User: What surface does this minibinder cover on its target, the ribosomal silencing factor RsfS from Acidobacteriota?

Target: MENVDLFVNTVINAAEDKKAENIEVLKVSDLTTIADFFVIMTGNSKVQNQAIADAIVEKAGKKGLFSVEGYDLAEWILLDYGSVIVHIFTPEKREFYDLESLWADAEKILKRDEN

Starting binder: MEELRRRALEIAERLAEEFRRRAEAAEDMREINTDLAAEYLDRFMEEADELLKDEDPEIAEEIEREYKGYLFDLLIEMMREIKLRERAEEAARQ

The two are predicted to dock like this:
Amino acid sequence: MENVDLFVNTVINAAEDKKAENIEVLKVSDLTTIADFFVIMTGNSKVQNQAIADAIVEKAGKKGLFSVEGYDLAEWILLDYGSVIVHIFTPEKREFYDLESLWADAEKILKRDEN
Amino acid sequence: MEELRRRALEIAERLAEEFRRRAEAAEDMREINTDLAAEYLDRFMEEADELLKDEDPEIAEEIEREYKGYLFDLLIEMMREIKLRERAEEAARQ
């Protein structure tokens, strides 16, 4: 099992604990040099997005966390872990940027919706 | 179609350049964040919509999506680069 796969699963589990929705994992390493994976998810409020980000940082740790962007407004929070970038959107911003369509050729590693 | 793609690319590249200049001139790096990046993406969509207003909607959407993604990548890369550069400069001053 690769360390990045374990890391991504930790991110997903932390996000699920805070009821993040529509979690998608895109393998983008063949399409861009920015990262190997995008982990994209939706919270239904700015406060929930902050809670999701906090849970991810708590569970996945600060080791390797390069930056947190957009936390205050929380319409689009970006957690830059280098090879993995986590995107937390409100529903309106998720639809507007439509990252899954931008990276339609990316390998999708499907994540279960909230169970 | 080829000309419209070139013009959409030019819009994206100009906006990326404006973002970079603003980021390099910023006094407070906390202002260079995803909220600012979102403003530039909004401006791209507005300019691209005007460019493509008379085109087939499916073609216009394809062009917009392609160059929105191009700009998106550049904005993330630039945010990372600026923050790395500032951290290196702070370390050197200490």

Advisor: The binder's second and third helices cover a largely hydrophobic face of the target: strands bearing Phe66, Trp76 and Leu78, nearby loops, and a helical stretch from Phe96 to Leu102. Every structure here is computed, and every binding outcome is inferred from those structures, not measured.

User: What does methionine in place of the binder's Ala37 do?

Advisor: Ala37, in the second helix, only grazes target Trp76. Predicted binding is unchanged, so the parent sequence stays. Methionine also just grazes that ring, apparently adding little.

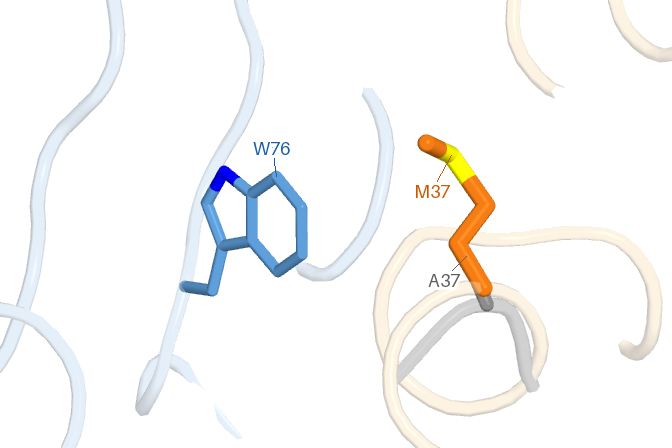
Methionine in place of Ala37 near Trp76, with the old side chain gray, the new one orange and target residues blue. Dashes in these pictures mark polar contacts in a single prediction; the text goes by what most predictions agree on, which may be fewer bonds.

User: And tyrosine in place of Thr34, with methionine in place of Lys83?

Advisor: Thr34 packs against target Glu69, Trp76 and Leu78 and hydrogen-bonds to the backbone of Gly70 and Trp76. Lys83, in the third helix, touches target Phe66 and forms a salt bridge with Glu69. The predicted loss is large, leaving no reliable bound arrangement. Tyrosine may be too bulky, and methionine cannot form the salt bridge; either could be responsible.

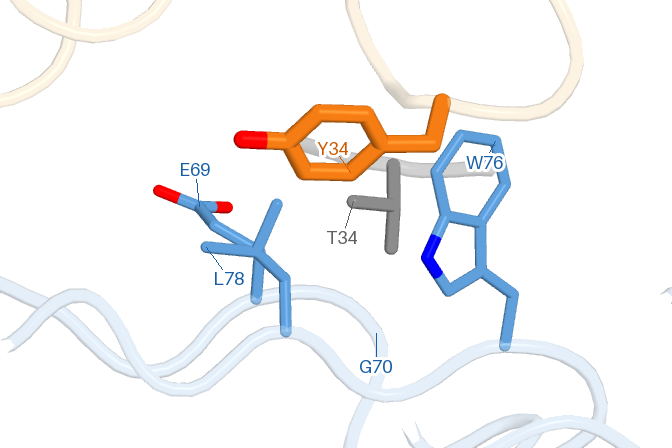
Tyrosine in place of Thr34, with target Glu69, Gly70, Trp76 and Leu78.

User: What about isoleucine in place of Met79?

Advisor: Met79 brushes target Leu78. The mutant is about as likely to bind, by the model, and is not kept. Isoleucine rests against target Glu69, a charged partner that probably offers it little.

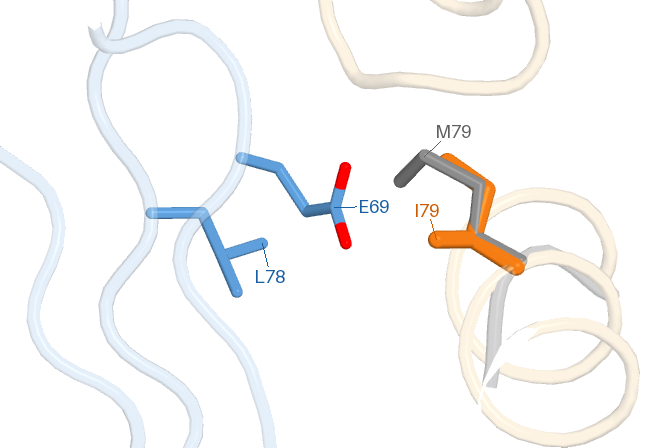
Isoleucine in place of Met79, with target Glu69 and Leu78.

User: Arginine in place of Ala38, plus methionine in place of Arg65?

Advisor: Ala38 lightly touches target Trp76 and Tyr97, while Arg65 lies against target Ser101 and Leu102. The pair is predicted to weaken binding. Methionine keeps those contacts, but the new arginine meets target Lys93, so repulsion between positive charges may contribute.

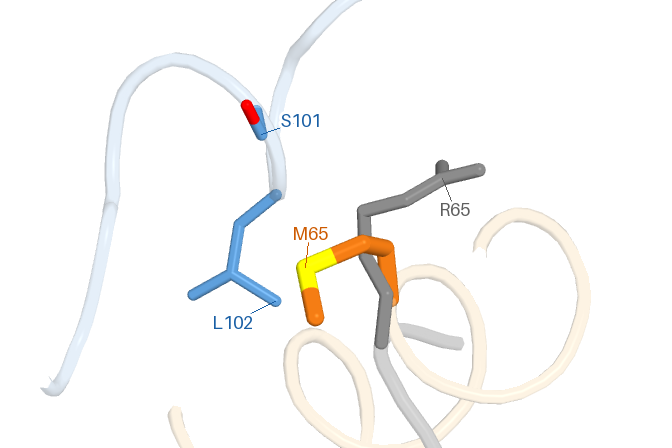
Methionine in place of Arg65, with target Ser101 and Leu102.

User: How about valine in place of Asp35 and methionine in place of Ile76?

Advisor: Asp35 contacts target Leu73, and Ile76 sits on target Ile34 and Leu78. This mutant is a poorer predicted binder. Both positions keep their partners and methionine also reaches target Ile85, while binder Phe72 loses target His87. The longer side chain may disturb neighboring packing, though valine could also be responsible.

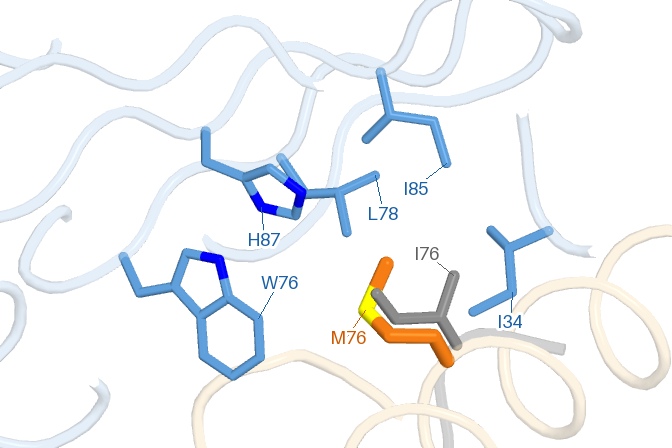
Methionine in place of Ile76, with target Ile34, Leu78 and Ile85.

User: Suppose arginine in place of Ala38 comes with valine in place of Lys68?

Advisor: Ala38 has only its light contacts, whereas Lys68 hydrogen-bonds to the target's Phe96 backbone and packs against Leu102. The result is a predicted loss. Arginine gains a salt bridge with target Glu75 and contact with Tyr97, yet again sits near Lys93. Valine scarcely reaches target Leu102. Repulsion and lost packing may both matter.

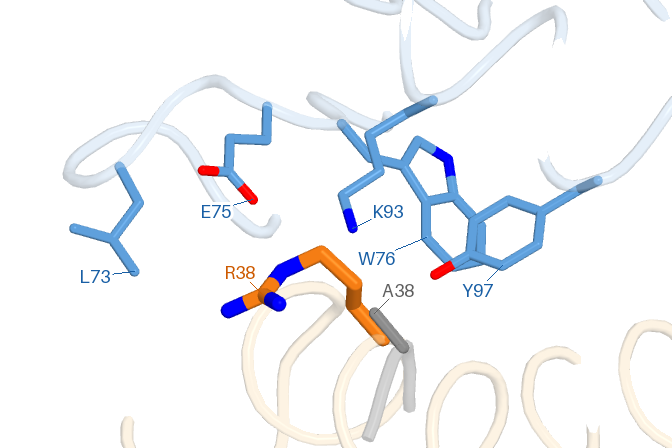
Arginine in place of Ala38, with target Glu75, Lys93 and Tyr97.

User: And valine in place of Asp35 with tyrosine in place of Phe72?

Advisor: Asp35 touches target Leu73, and Phe72 nestles among target Phe38, Trp76, His87 and Leu99. The mutant is less likely to bind, by the model. Tyrosine keeps those neighbors, adds target Trp103 and hydrogen-bonds to His87. Burying its hydroxyl may be costly, but both mutants carrying Val35 fare worse, so the cause is unresolved.

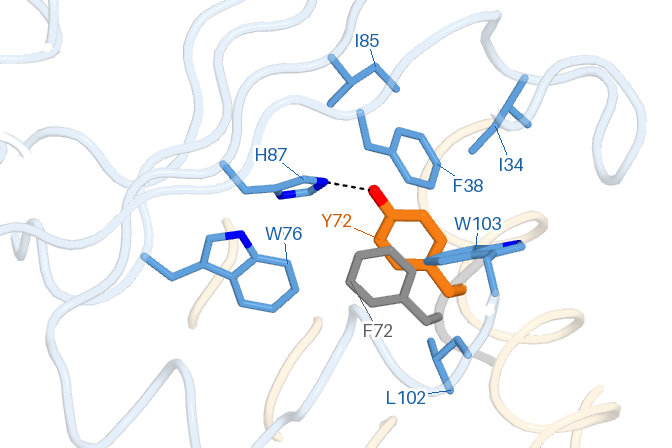
Tyrosine in place of Phe72, with target Phe38, Trp76, His87 and Trp103.

User: What happens with leucine in place of Met45?

Advisor: Met45 leans on target Phe96. Predicted binding holds level, and methionine stays. Leucine makes the same contact, suggesting that either hydrophobic side chain serves.

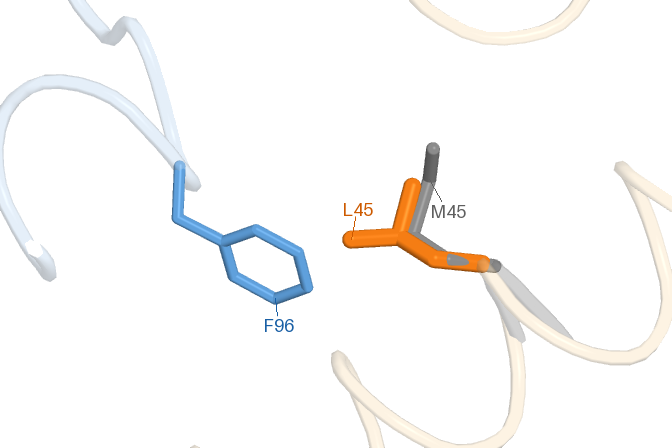
Leucine in place of Met45, beside target Phe96.

User: Lysine in place of Leu84?

Advisor: Leu84 packs against target Phe66. There is no predicted gain or loss, so leucine remains. Lysine hardly touches the ring, which suggests this contact is dispensable.

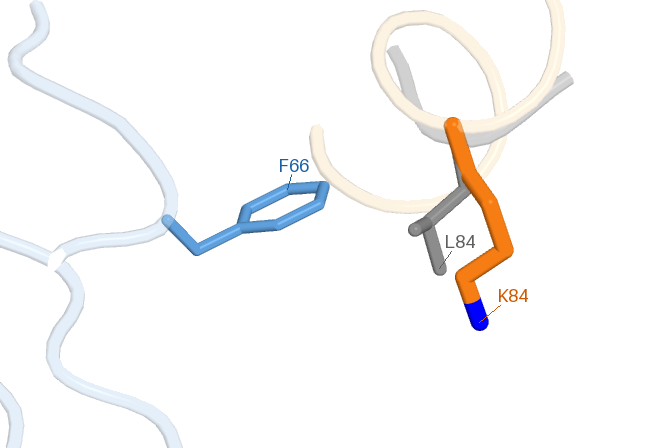
Lysine in place of Leu84, beside target Phe66.

User: What of arginine in place of Lys68 with leucine in place of Phe72?

Advisor: Lys68 engages target Phe96 and Leu102, and Phe72 fills the pocket beside target Trp76. The mutant is a comparable predicted binder and is set aside. Arginine only skims the target around Tyr97 and Leu102, and leucine retains just Trp76. The contacts do not explain this tolerance.

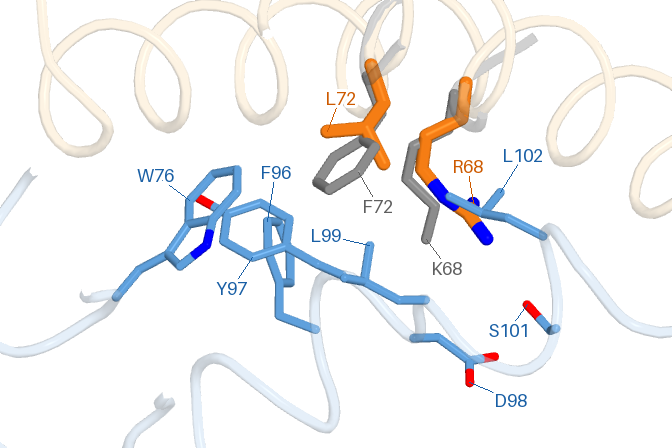
Arginine in place of Lys68 and leucine in place of Phe72, with target Trp76, Tyr97 and Leu102.

User: Then arginine in place of Phe72 and isoleucine in place of Lys83?

Advisor: These replace the ring in that pocket and the salt bridge to target Glu69. They are predicted to weaken binding sharply, and no dependable complex emerges. Burying a charge among hydrophobic residues is a plausible cause, as is losing the bridge.

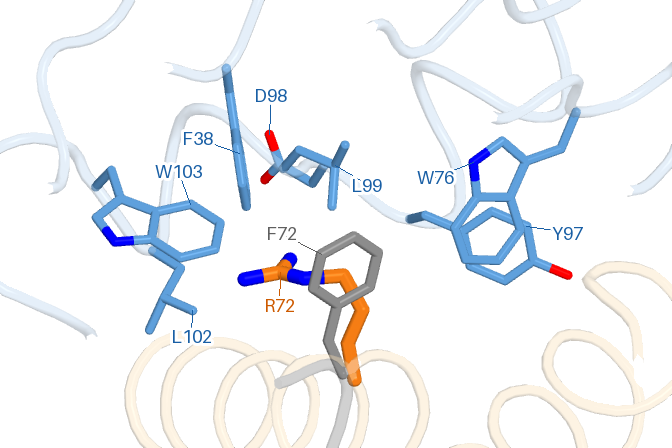
Arginine in place of Phe72, with target Phe38, Trp76 and Leu99.

User: Proline in place of Gly69, with glutamate in place of Arg87?

Advisor: Gly69 grazes target Leu102, while Arg87 lies on target Phe66 and hydrogen-bonds to its backbone. This brings a predicted loss. Proline packs against target Leu102 and Trp103 but may strain the binder's helix. Glutamate cannot donate that hydrogen bond and nearly leaves Phe66.

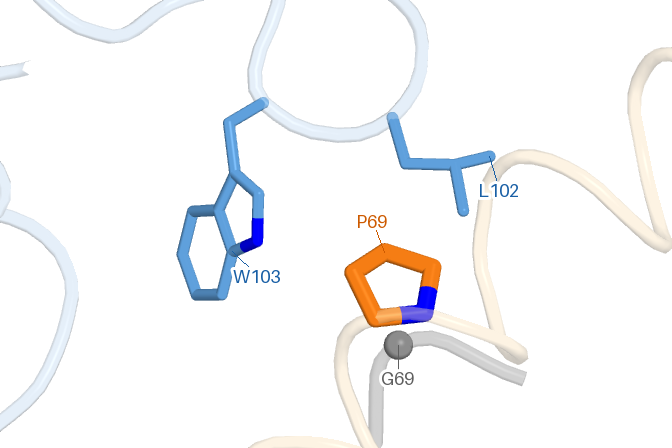
Proline in place of Gly69, with target Leu102 and Trp103.

User: And lysine in place of Arg87?

Advisor: Arg87 holds target Phe66 by both ring and backbone. Predicted binding is much the same, and arginine is retained. Lysine reproduces both contacts, probably because it too is a long hydrogen-bond donor.

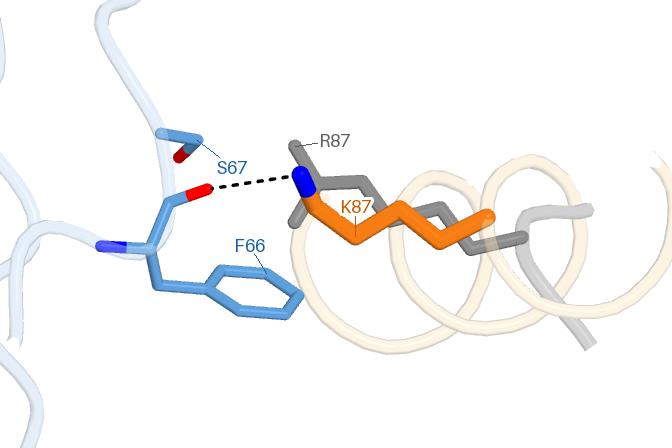
Lysine in place of Arg87, with target Phe66 and Ser67.

User: How do valine in place of Ile32 and methionine in place of Lys68 fare?

Advisor: Ile32, in a binder loop, brushes target Glu69, and Lys68 meets the target's Phe96 backbone and Leu102. The pair is predicted to strengthen binding and becomes the parent sequence. Valine still only brushes Glu69, while methionine packs against target Phe96 and Tyr97. Flexible sulfur-containing side chains suit aromatic surfaces, making methionine the likelier contributor, though neither substitution is isolated.

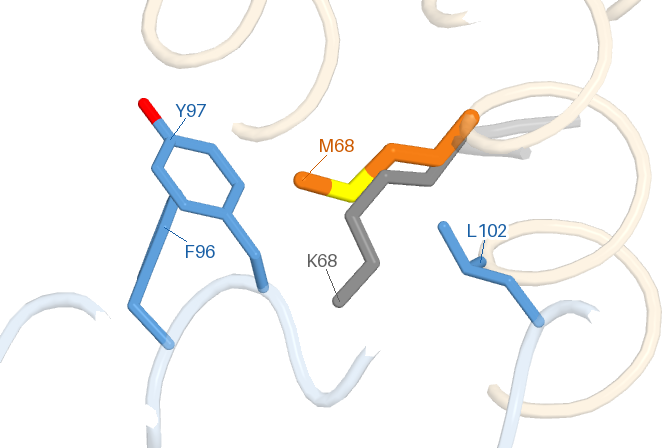
Methionine in place of Lys68, with target Phe96, Tyr97 and Leu102.

User: What about histidine in place of Arg65 and asparagine in place of Lys83?

Advisor: Arg65 now hydrogen-bonds to the backbone of target Phe96 and Tyr97 and touches Leu102. Lys83 still pairs with target Glu69. The mutant is a poorer predicted binder than the new parent sequence. Histidine keeps only Leu102, and asparagine makes a hydrogen bond to Glu69 instead of a salt bridge. Shorter, largely uncharged side chains may serve these sites less well.

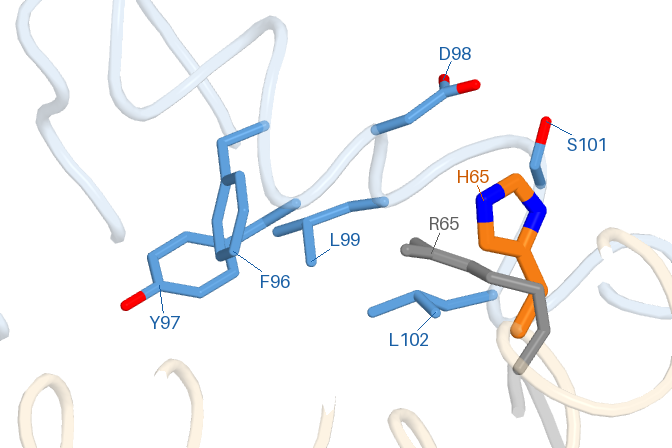
Histidine in place of Arg65, with target Phe96, Tyr97 and Leu102.

User: Arginine in place of Leu84?

Advisor: Leu84 still rests on target Phe66. The model finds binding about equally likely, so the parent sequence stands. Arginine also packs on the ring, consistent with a tolerant edge position.

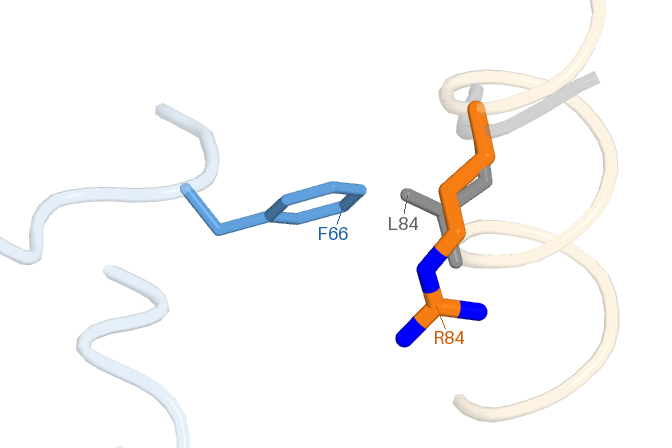
Arginine in place of Leu84, beside target Phe66.

User: And lysine in place of Arg65 with alanine in place of Gly69?

Advisor: Arg65 has its backbone hydrogen bonds and contact with target Leu102, while Gly69 barely reaches target Leu102 and Trp103. The outcome is a predicted gain, and both substitutions are carried forward. Lysine hydrogen-bonds to target Ser101 and keeps Leu102, and alanine packs against Trp103. Unlike proline, alanine may fill the gap while steadying the helix, but the two substitutions cannot be credited separately.

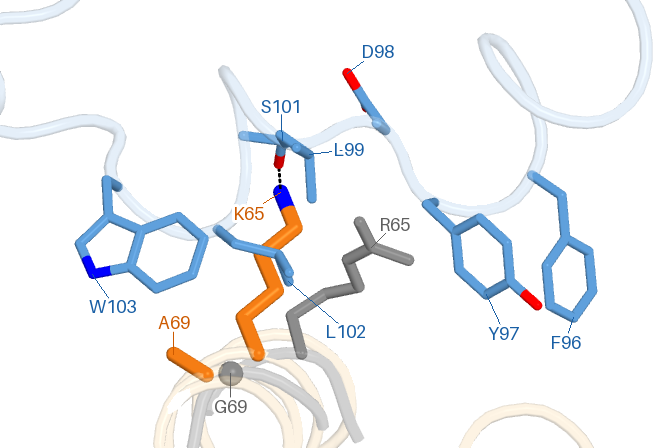
Lysine in place of Arg65 and alanine in place of Gly69, with target Ser101, Leu102 and Trp103.

User: What does serine in place of Asp73 do?

Advisor: Asp73 hydrogen-bonds to target Thr32 and touches Ile34. This mutant is more likely to bind, by the model, and becomes the parent sequence. Serine keeps both contacts, so contacts alone do not explain the gain. It may supply the hydrogen bond without the cost of holding a charge against a hydrophobic surface.

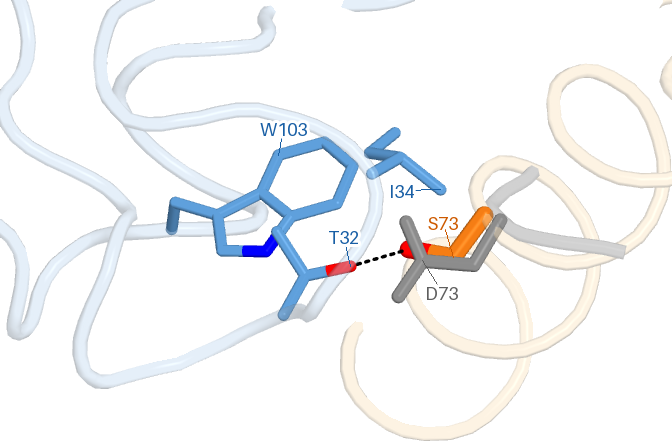
Serine in place of Asp73, with target Thr32, Ile34 and Trp103.

User: And tryptophan in place of Phe72 with isoleucine in place of Leu84?

Advisor: Phe72 occupies its pocket, and Leu84 touches target Phe66. The predicted loss is large, so neither substitution is kept. Tryptophan retains target Trp76 and Leu99 but loses Phe38 and His87, and isoleucine makes no lasting contact. Binder Thr34 and Asp42 also lose hydrogen bonds to target Gly70 and Tyr97, respectively. Since position 84 tolerates other substitutions, an oversized ring is the likelier cause.

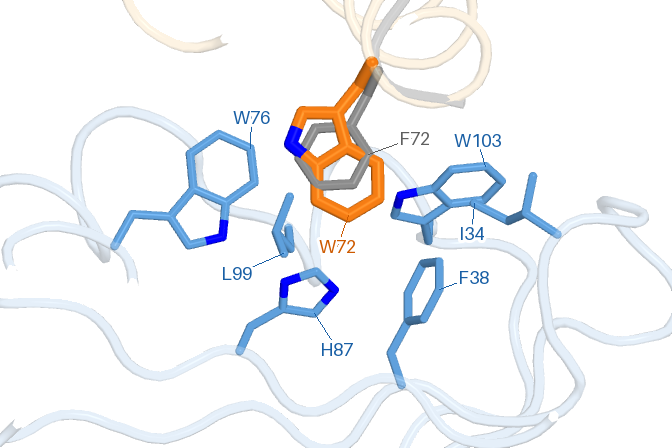
Tryptophan in place of Phe72, with target Phe38, Trp76, His87 and Leu99.

User: Which design comes out best overall?

Advisor: The one carrying Val32, Lys65, Met68, Ala69 and Ser73. It is a far better predicted binder than the start, with a confidently modelled interface.

Final binder: MEELRRRALEIAERLAEEFRRRAEAAEDMREVNTDLAAEYLDRFMEEADELLKDEDPEIAEEIEKEYMAYLFSLLIEMMREIKLRERAEEAARQ

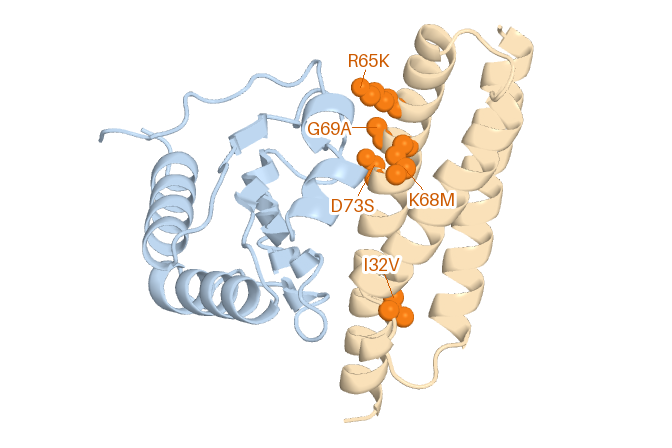
The final complex, with the target pale blue, the binder pale orange and substituted side chains as orange spheres.

User: So what does this target want from a binder?

Advisor: The predictions favor a hydrophobic center ringed by polar contacts. Binder Phe72 fills the pocket beside target Trp76, where leucine also seems tolerated, and Ile76 covers target Ile34 and Leu78. Small, polar Thr34 bonds to the target backbone, while Lys83 pairs with target Glu69. Binder Arg80, never varied, forms a salt bridge with target Asp80.

Along the target's stretch from Tyr97 to Trp103, the model favors lysine at binder position 65, methionine at 68 and alanine at 69. Small, neutral serine at 73 suits target Thr32, the only predicted gain traced to one substitution. Binder position 45 accepts either hydrophobic residue tried, 87 takes either long positive one, and 37, 79 and 84 show some freedom.

The predictions discourage bulk at binder position 34, valine at 35, arginine at 38, proline at 69, a charged or larger side chain at 72, and loss of the positive charge at 83. Each warning comes from paired substitutions, so each remains an inference.